Changes to a minibinder against a bacterial ABM domain protein

An arginine on a loop stood out at the edge of an otherwise largely helical site on the target, a bacterial ABM domain-containing protein. The binder was a 93-residue helical miniprotein. All structures and binding outcomes here were computational predictions, not experimental measurements.

Target sequence: MIWMEFIKVQTSRANVAAMLKAFVLECKQYKGLLDAKVFVHTIVEDCSLCLLWKTDKAEPLGSNLGLHLSNTLKKYGLVDHSVWVEKEEIGEKLS

Starting binder: SEEIEKVEKAAKRLLKAIDRYLDEGADKKEVIEAFKEFIQLLKKYAGNSPFLRQFRRMLKRLARRKDYEGLREVARFLRGFLEFRRVRERRRQ

Computed backbone of the complex, before any changes:
Amino acid sequence: MIWMEFIKVQTSRANVAAMLKAFVLECKQYKGLLDAKVFVHTIVEDCSLCLLWKTDKAEPLGSNLGLHLSNTLKKYGLVDHSVWVEKEEIGEKLS
Amino acid sequence: SEEIEKVEKAAKRLLKAIDRYLDEGADKKEVIEAFKEFIQLLKKYAGNSPFLRQFRRMLKRLARRKDYEGLREVARFLRGFLEFRRVRERRRQ
Repeated sequence: MIWMEFIKVQTSRANVAAMLKAFVLECKQYKGLLDAKVFVHTIVEDCSLCLLWKTDKAEPLGSNLGLHLSNTLKKYGLVDHSVWVEKEEIGEKLS
Repeated sequence: SEEIEKVEKAAKRLLKAIDRYLDEGADKKEVIEAFKEFIQLLKKYAGNSPFLRQFRRMLKRLARRKDYEGLREVARFLRGFLEFRRVRERRRQ
């Protein structure tokens, strides 16, 4: 199953994006973690970490790693942590 | 491992020194000495980890710029993550 989690932090602290970007280099250490990417908002001072997973099931509240990062990032600003599953190609199968 | 615990302890000492300097007016010499110990242990523990090498570079840049607020921020993040790694490693045994 392909699923992902977004961890957005609203912060003016300059080091947060750099720390998350450095974290992207860690992704090989976690079974099932396919990729990690950092995004910055185009207008406001928001930063997001996307973790892309392939595991047997999605974690509805986030991975243990994602929950740790979310909890850590709360010290720097407002955190939003969401989980998403890949949409199956239902239309292709039915067509 | 024993090395990750040494790095975590050194991070705690560094953070205490930074807090004492920034919040209590202590001598920044305490920060400099604690940082030297921490960065050497981190280098030894980092090995070939690109993640830990990048954190070490970031910490060294912040220290060179005398950005002690930034140094505190990055050291806190890294200490928390090293603890997470250690706890996760113990569960897998």

That arginine was the target's Arg13. Beside it lay a hydrophobic surface including Met19, Ala22, Phe23 and Leu69, bordered by Glu26, His68 and Tyr76. The binder faced this surface with its third and fourth helices. Each mutant was made from the current lead, initially the starting binder, and compared with it.

The first mutant changed valine 74 to methionine in helix 4, where the valine rested against the target's Asn15 and Met19. The calculation strongly disfavored it. No reliable bound arrangement emerged, perhaps because a longer side chain could not fit where the compact valine had sat.

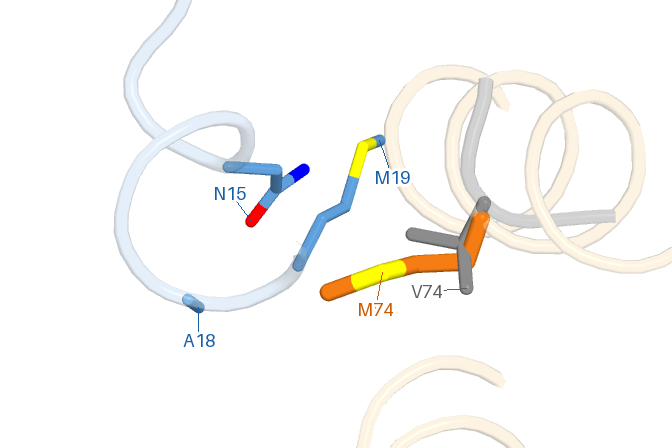
Valine 74 to methionine near target Asn15, Ala18 and Met19, with the old side chain gray, the new one orange and target residues blue. Here and below, any dashes link polar atoms that lie close in one sampled model; the text follows the consensus of the predictions, so the two can differ.

Next came glycine 80 to serine, at a helix 4 position that only grazed the target's His68. This was predicted to boost binding, and it became the current lead. The serine hydrogen-bonded to target His68 and Thr72, with a backbone hydrogen bond to His68 as well. A small hydroxyl side chain apparently reached polar partners that glycine could not.

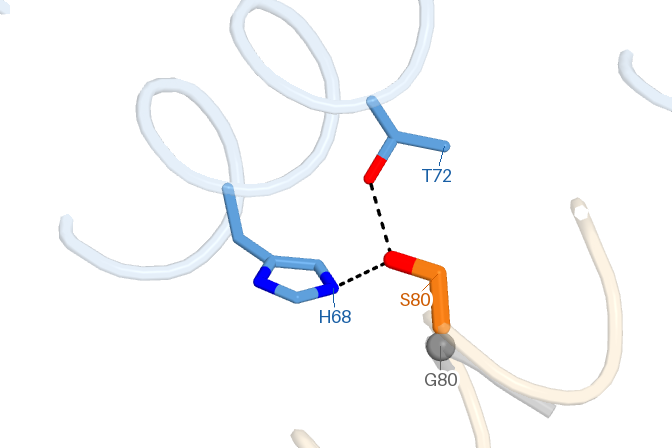
Glycine 80 to serine beside target His68 and Thr72.

Glutamate 73 to leucine replaced an acid that formed a salt bridge with target Arg13, hydrogen-bonded to Asn15 and lay against Tyr76. Predicted binding fell sharply. Leucine kept the backbone hydrogen bond to Tyr76 and reached Met19, but lost the salt bridge and the Asn15 bond. Extra hydrophobic contact seemed a poor trade for the charge pair.

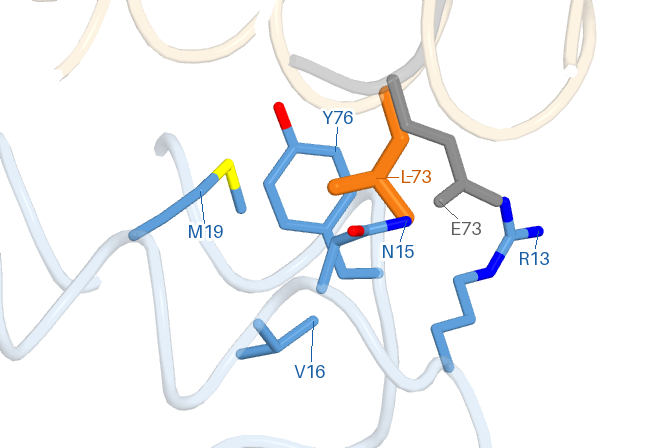
Glutamate 73 to leucine among target Arg13, Asn15, Met19 and Tyr76.

Arginine 76 to aspartate reversed the charge of a binder residue that just brushed the target's Tyr76. It was heavily disfavored, and the calculation found no convincing complex. So faint a contact did not explain so large an effect.

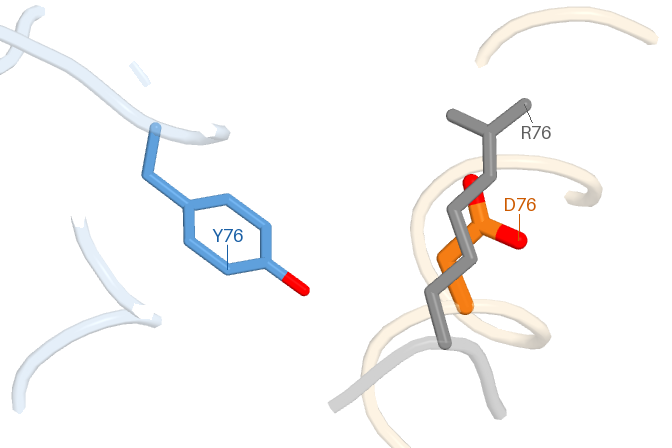
Arginine 76 to aspartate near target Tyr76.

One mutant combined phenylalanine 51 to tryptophan, arginine 72 to histidine and glutamate 73 to aspartate. Phe51, in helix 3, had covered target Ala22, Phe23, Leu25 and Glu26; Arg72 had no stable partner; Glu73 paired with target Arg13. The calculation favored the combination, and all three changes were carried forward. Trp51 gave up Ala22 but hydrogen-bonded to Glu26, His72 still made no lasting contact, and Asp73 kept the salt bridge without the Asn15 bond. Nearby, binder Phe77 gained target Phe23, and binder Phe81 exchanged Glu26 for His68. No single change could be credited.

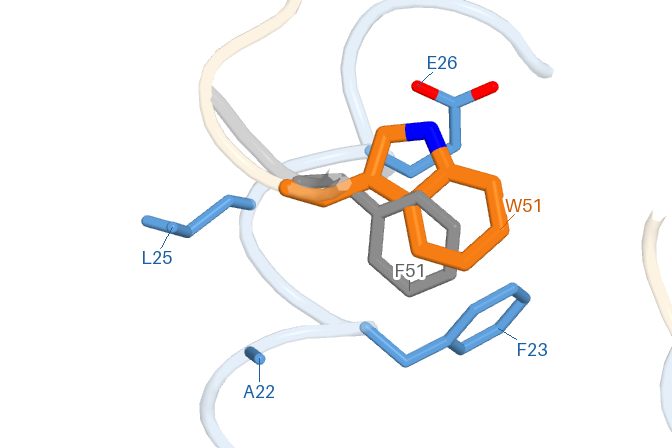
Phenylalanine 51 to tryptophan beside target Ala22, Phe23, Leu25 and Glu26.

Methionine 58 to leucine altered a helix 3 residue lying on the target's Ala18 and Met19. The change was predicted to diminish binding. Leucine touched only Ala18, suggesting that methionine's longer, flexible chain was needed to reach Met19.

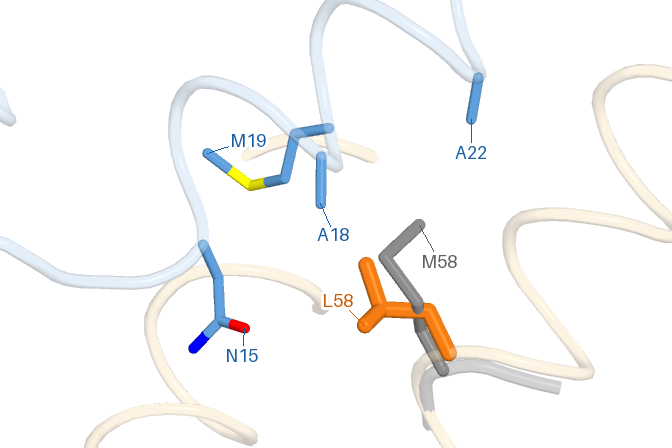
Methionine 58 to leucine near target Asn15, Ala18, Met19 and Ala22.

Phenylalanine 81 to tryptophan enlarged a helix 4 ring nestled among target Phe23, His68, Leu69 and Thr72. The calculation disfavored this mutant. Tryptophan retained Phe23 and hydrogen-bonded to Glu26 but left the other three, probably because it was too bulky for the same space.

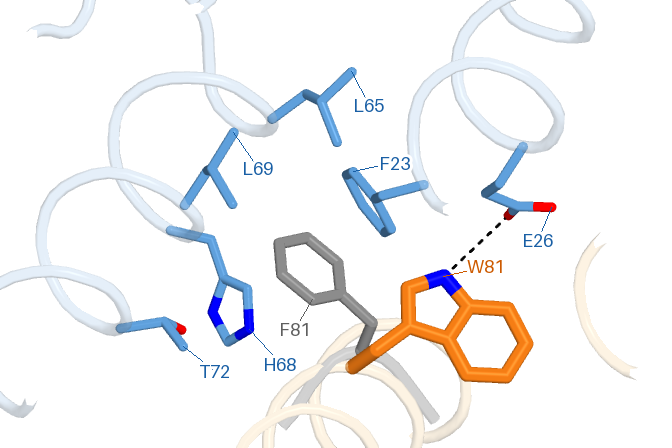
Phenylalanine 81 to tryptophan among target Phe23, Glu26, His68, Leu69 and Thr72.

Aspartate 73 to leucine removed the shorter acid now paired with target Arg13 and resting on Tyr76. A large loss of binding was predicted. Leucine again picked up Met19 at the expense of the salt bridge, while binder Val74 slipped off target Asn15. The charge appeared to matter with either length of acid.

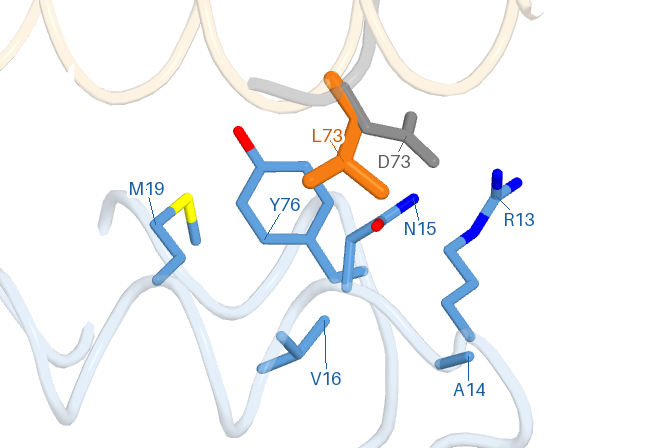
Aspartate 73 to leucine near target Arg13, Asn15, Met19 and Tyr76.

Phenylalanine 55 to threonine took away a helix 3 ring that sat on the target's Met19 and Ala22. This mutant was favored by the calculation and became the current lead. Threonine scarcely reached Ala22, but binder Trp51 settled onto that residue and lost its hydrogen bond to Glu26. The smaller side chain may have relieved crowding, although the contacts alone did not clearly account for the gain.

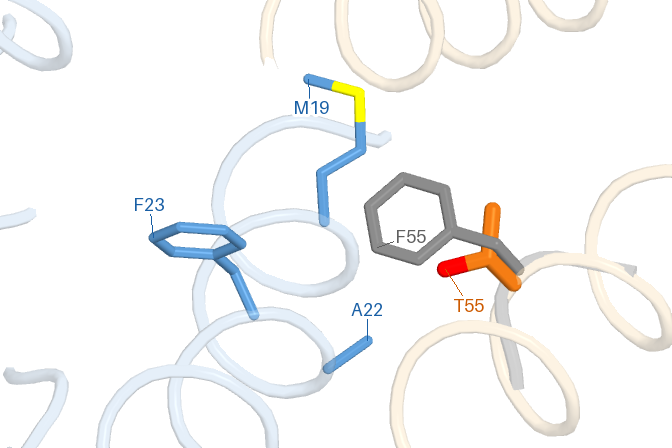
Phenylalanine 55 to threonine beside target Met19, Ala22 and Phe23.

Aspartate 73 to leucine was tried on this new lead, where the aspartate still engaged target Arg13 and Tyr76. It was predicted to diminish binding, though less severely than before. Leucine added target Val16 and Met19, which may have partly offset the missing salt bridge. Meanwhile binder Val74 lost Met19, and binder Phe77 traded its packing against target Tyr76 for contact with target Leu73.

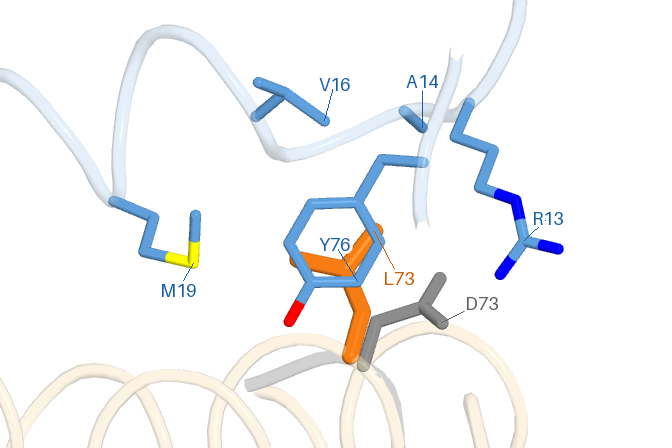
Aspartate 73 to leucine among target Arg13, Val16, Met19 and Tyr76.

Arginine 76 to aspartate was also repeated, with the arginine now lying against the target's Lys75. The calculation strongly disfavored it. Again no dependable complex formed, although an acid might have been expected to suit a neighboring lysine. Aspartate's short reach or poor helix-forming tendency could have been responsible, but the contacts left the cause open.

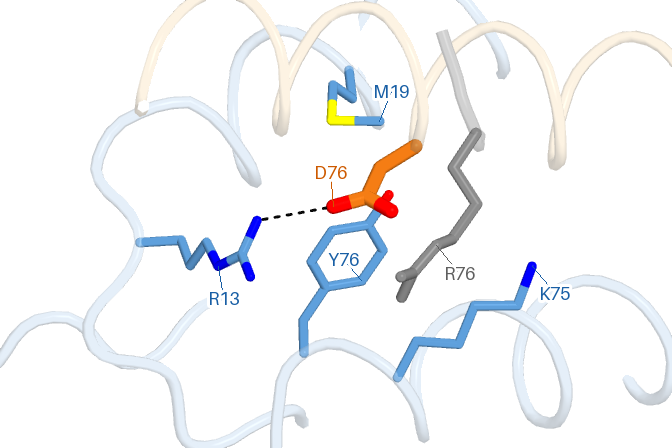
Arginine 76 to aspartate near target Arg13, Met19, Lys75 and Tyr76.

Phenylalanine 81 to tryptophan returned, with the original ring still contacting target Phe23, His68, Leu69 and Thr72. Predicted binding declined. Tryptophan touched only Phe23 and Glu26, this time without a hydrogen bond, and binder Phe84 lost target Tyr30. Excess bulk remained a plausible reason.

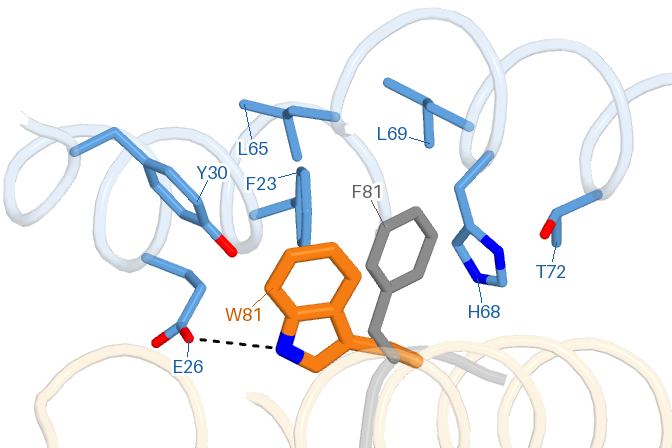
Phenylalanine 81 to tryptophan near target Phe23, Glu26, Tyr30, His68 and Leu69.

Another mutant joined tryptophan 51 to serine, glutamine 54 to valine and phenylalanine 84 to tyrosine. On the target, Trp51 had spanned Ala22, Phe23, Leu25 and Glu26, Gln54 had touched Ala22, and Phe84 had met Tyr30, Asn64, Leu65 and His68. Together the changes were disfavored by the calculation. Ser51 hydrogen-bonded to the Ala22 backbone but lost Phe23 and Leu25. Val54 added Leu25, and Tyr84 kept its neighbors while bonding to the Leu65 backbone. Binder Phe77 and Phe81 both lost contacts. Removing the large ring at 51 may have outweighed the new hydrogen bonds, but its effect was not isolated.

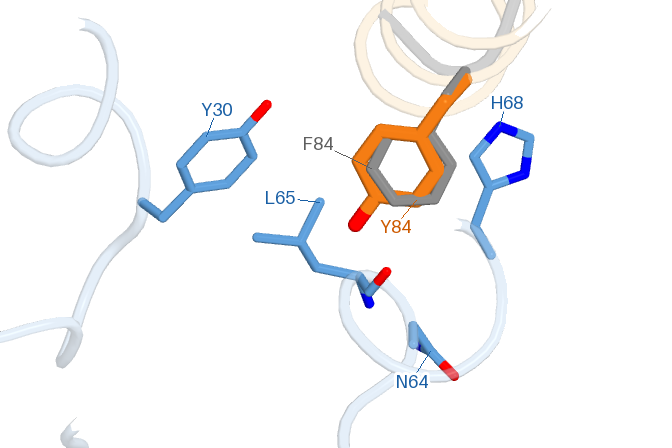
Phenylalanine 84 to tyrosine among target Tyr30, Asn64, Leu65 and His68.

Tryptophan 51 to tyrosine swapped the ring covering target Ala22, Phe23, Leu25 and Glu26. Predicted binding was about the same, and the current lead stayed. Tyrosine covered the same residues, while small gains and losses elsewhere seemed to cancel. Either aromatic apparently suited this patch.

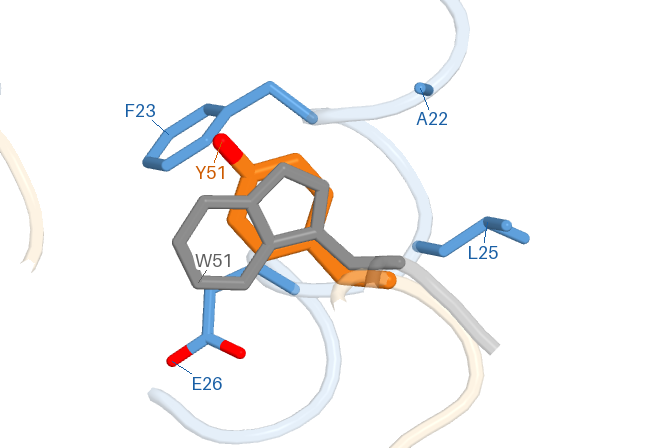
Tryptophan 51 to tyrosine against target Ala22, Phe23, Leu25 and Glu26.

Phenylalanine 84 to glycine removed the helix 4 side chain that met target Tyr30, Asn64, Leu65 and His68. This was predicted to diminish binding greatly. Glycine only skimmed His68, binder Phe77 lost target Leu69, and binder Arg88 lost Tyr30. The ring probably anchored this end of the interface, and glycine may also have loosened the helix.

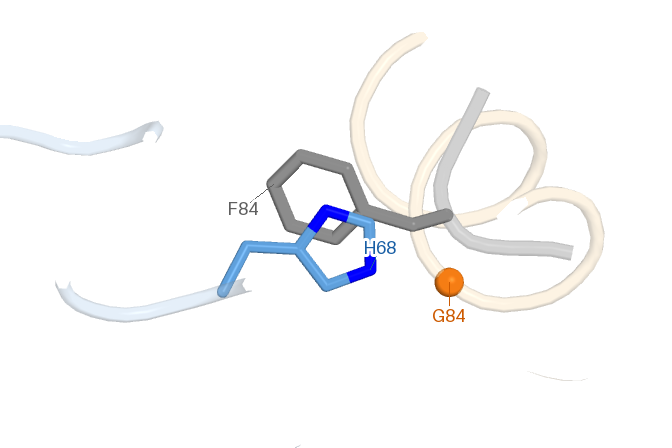
Phenylalanine 84 to glycine near target His68, with the old binder overlaid on the new pose.

Phenylalanine 81 to isoleucine put a smaller hydrophobic residue in place of the ring touching target Phe23, His68, Leu69 and Thr72. The calculation was essentially indifferent, and the lead was kept. Isoleucine retained only Phe23. Since it lost the same three partners as tryptophan without a penalty, tryptophan's problem was more likely its size than those missing contacts.

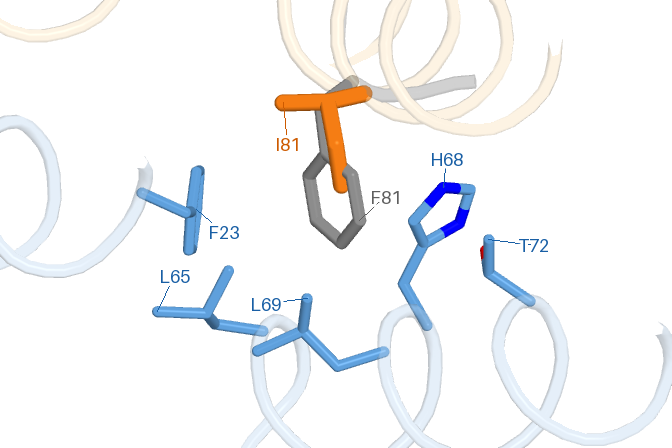
Phenylalanine 81 to isoleucine among target Phe23, Leu65, His68, Leu69 and Thr72.

The best design overall carried phenylalanine 51 to tryptophan, phenylalanine 55 to threonine, arginine 72 to histidine, glutamate 73 to aspartate and glycine 80 to serine. It was strongly favored over the starting binder, and its interface was predicted with confidence.

Final binder: SEEIEKVEKAAKRLLKAIDRYLDEGADKKEVIEAFKEFIQLLKKYAGNSPWLRQTRRMLKRLARRKDYEGLHDVARFLRSFLEFRRVRERRRQ

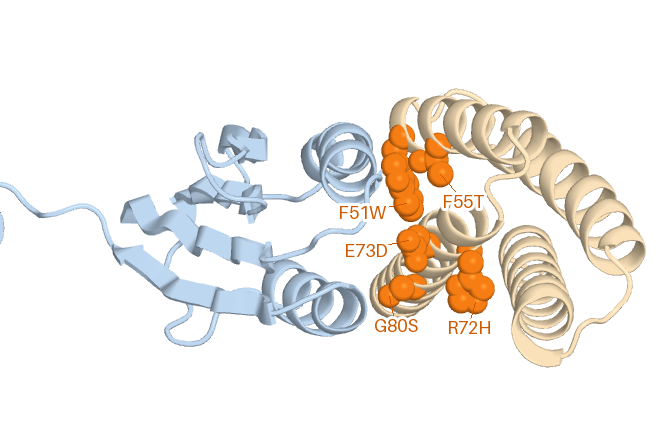
The whole final complex, with the target pale blue, the binder pale orange and side chains that differ from the start shown as orange spheres.

Against this target, the predictions favored an acid at binder position 73 to pair with Arg13, a serine at 80 to hydrogen-bond with His68 and Thr72, and a phenylalanine at 84 against Tyr30 and Leu65. Around the target's Met19, they preferred compact valine at 74, long methionine at 58 and, with Trp51 present, threonine over phenylalanine at 55. Position 51 accepted tryptophan or tyrosine over Ala22 through Glu26, and 81 accepted phenylalanine or isoleucine against Phe23. Binder Phe77 spanned the hydrophobic center, and Arg85 and Arg88 paired with target Glu26, although none of these three was varied.

The changes to avoid, by the same predictions, were leucine at 58 or 73, methionine at 74, aspartate in place of Arg76, tryptophan at 81 and glycine at 84. The calculations favored side chains sized to their space and an intact salt bridge to Arg13 over simply adding hydrophobic bulk.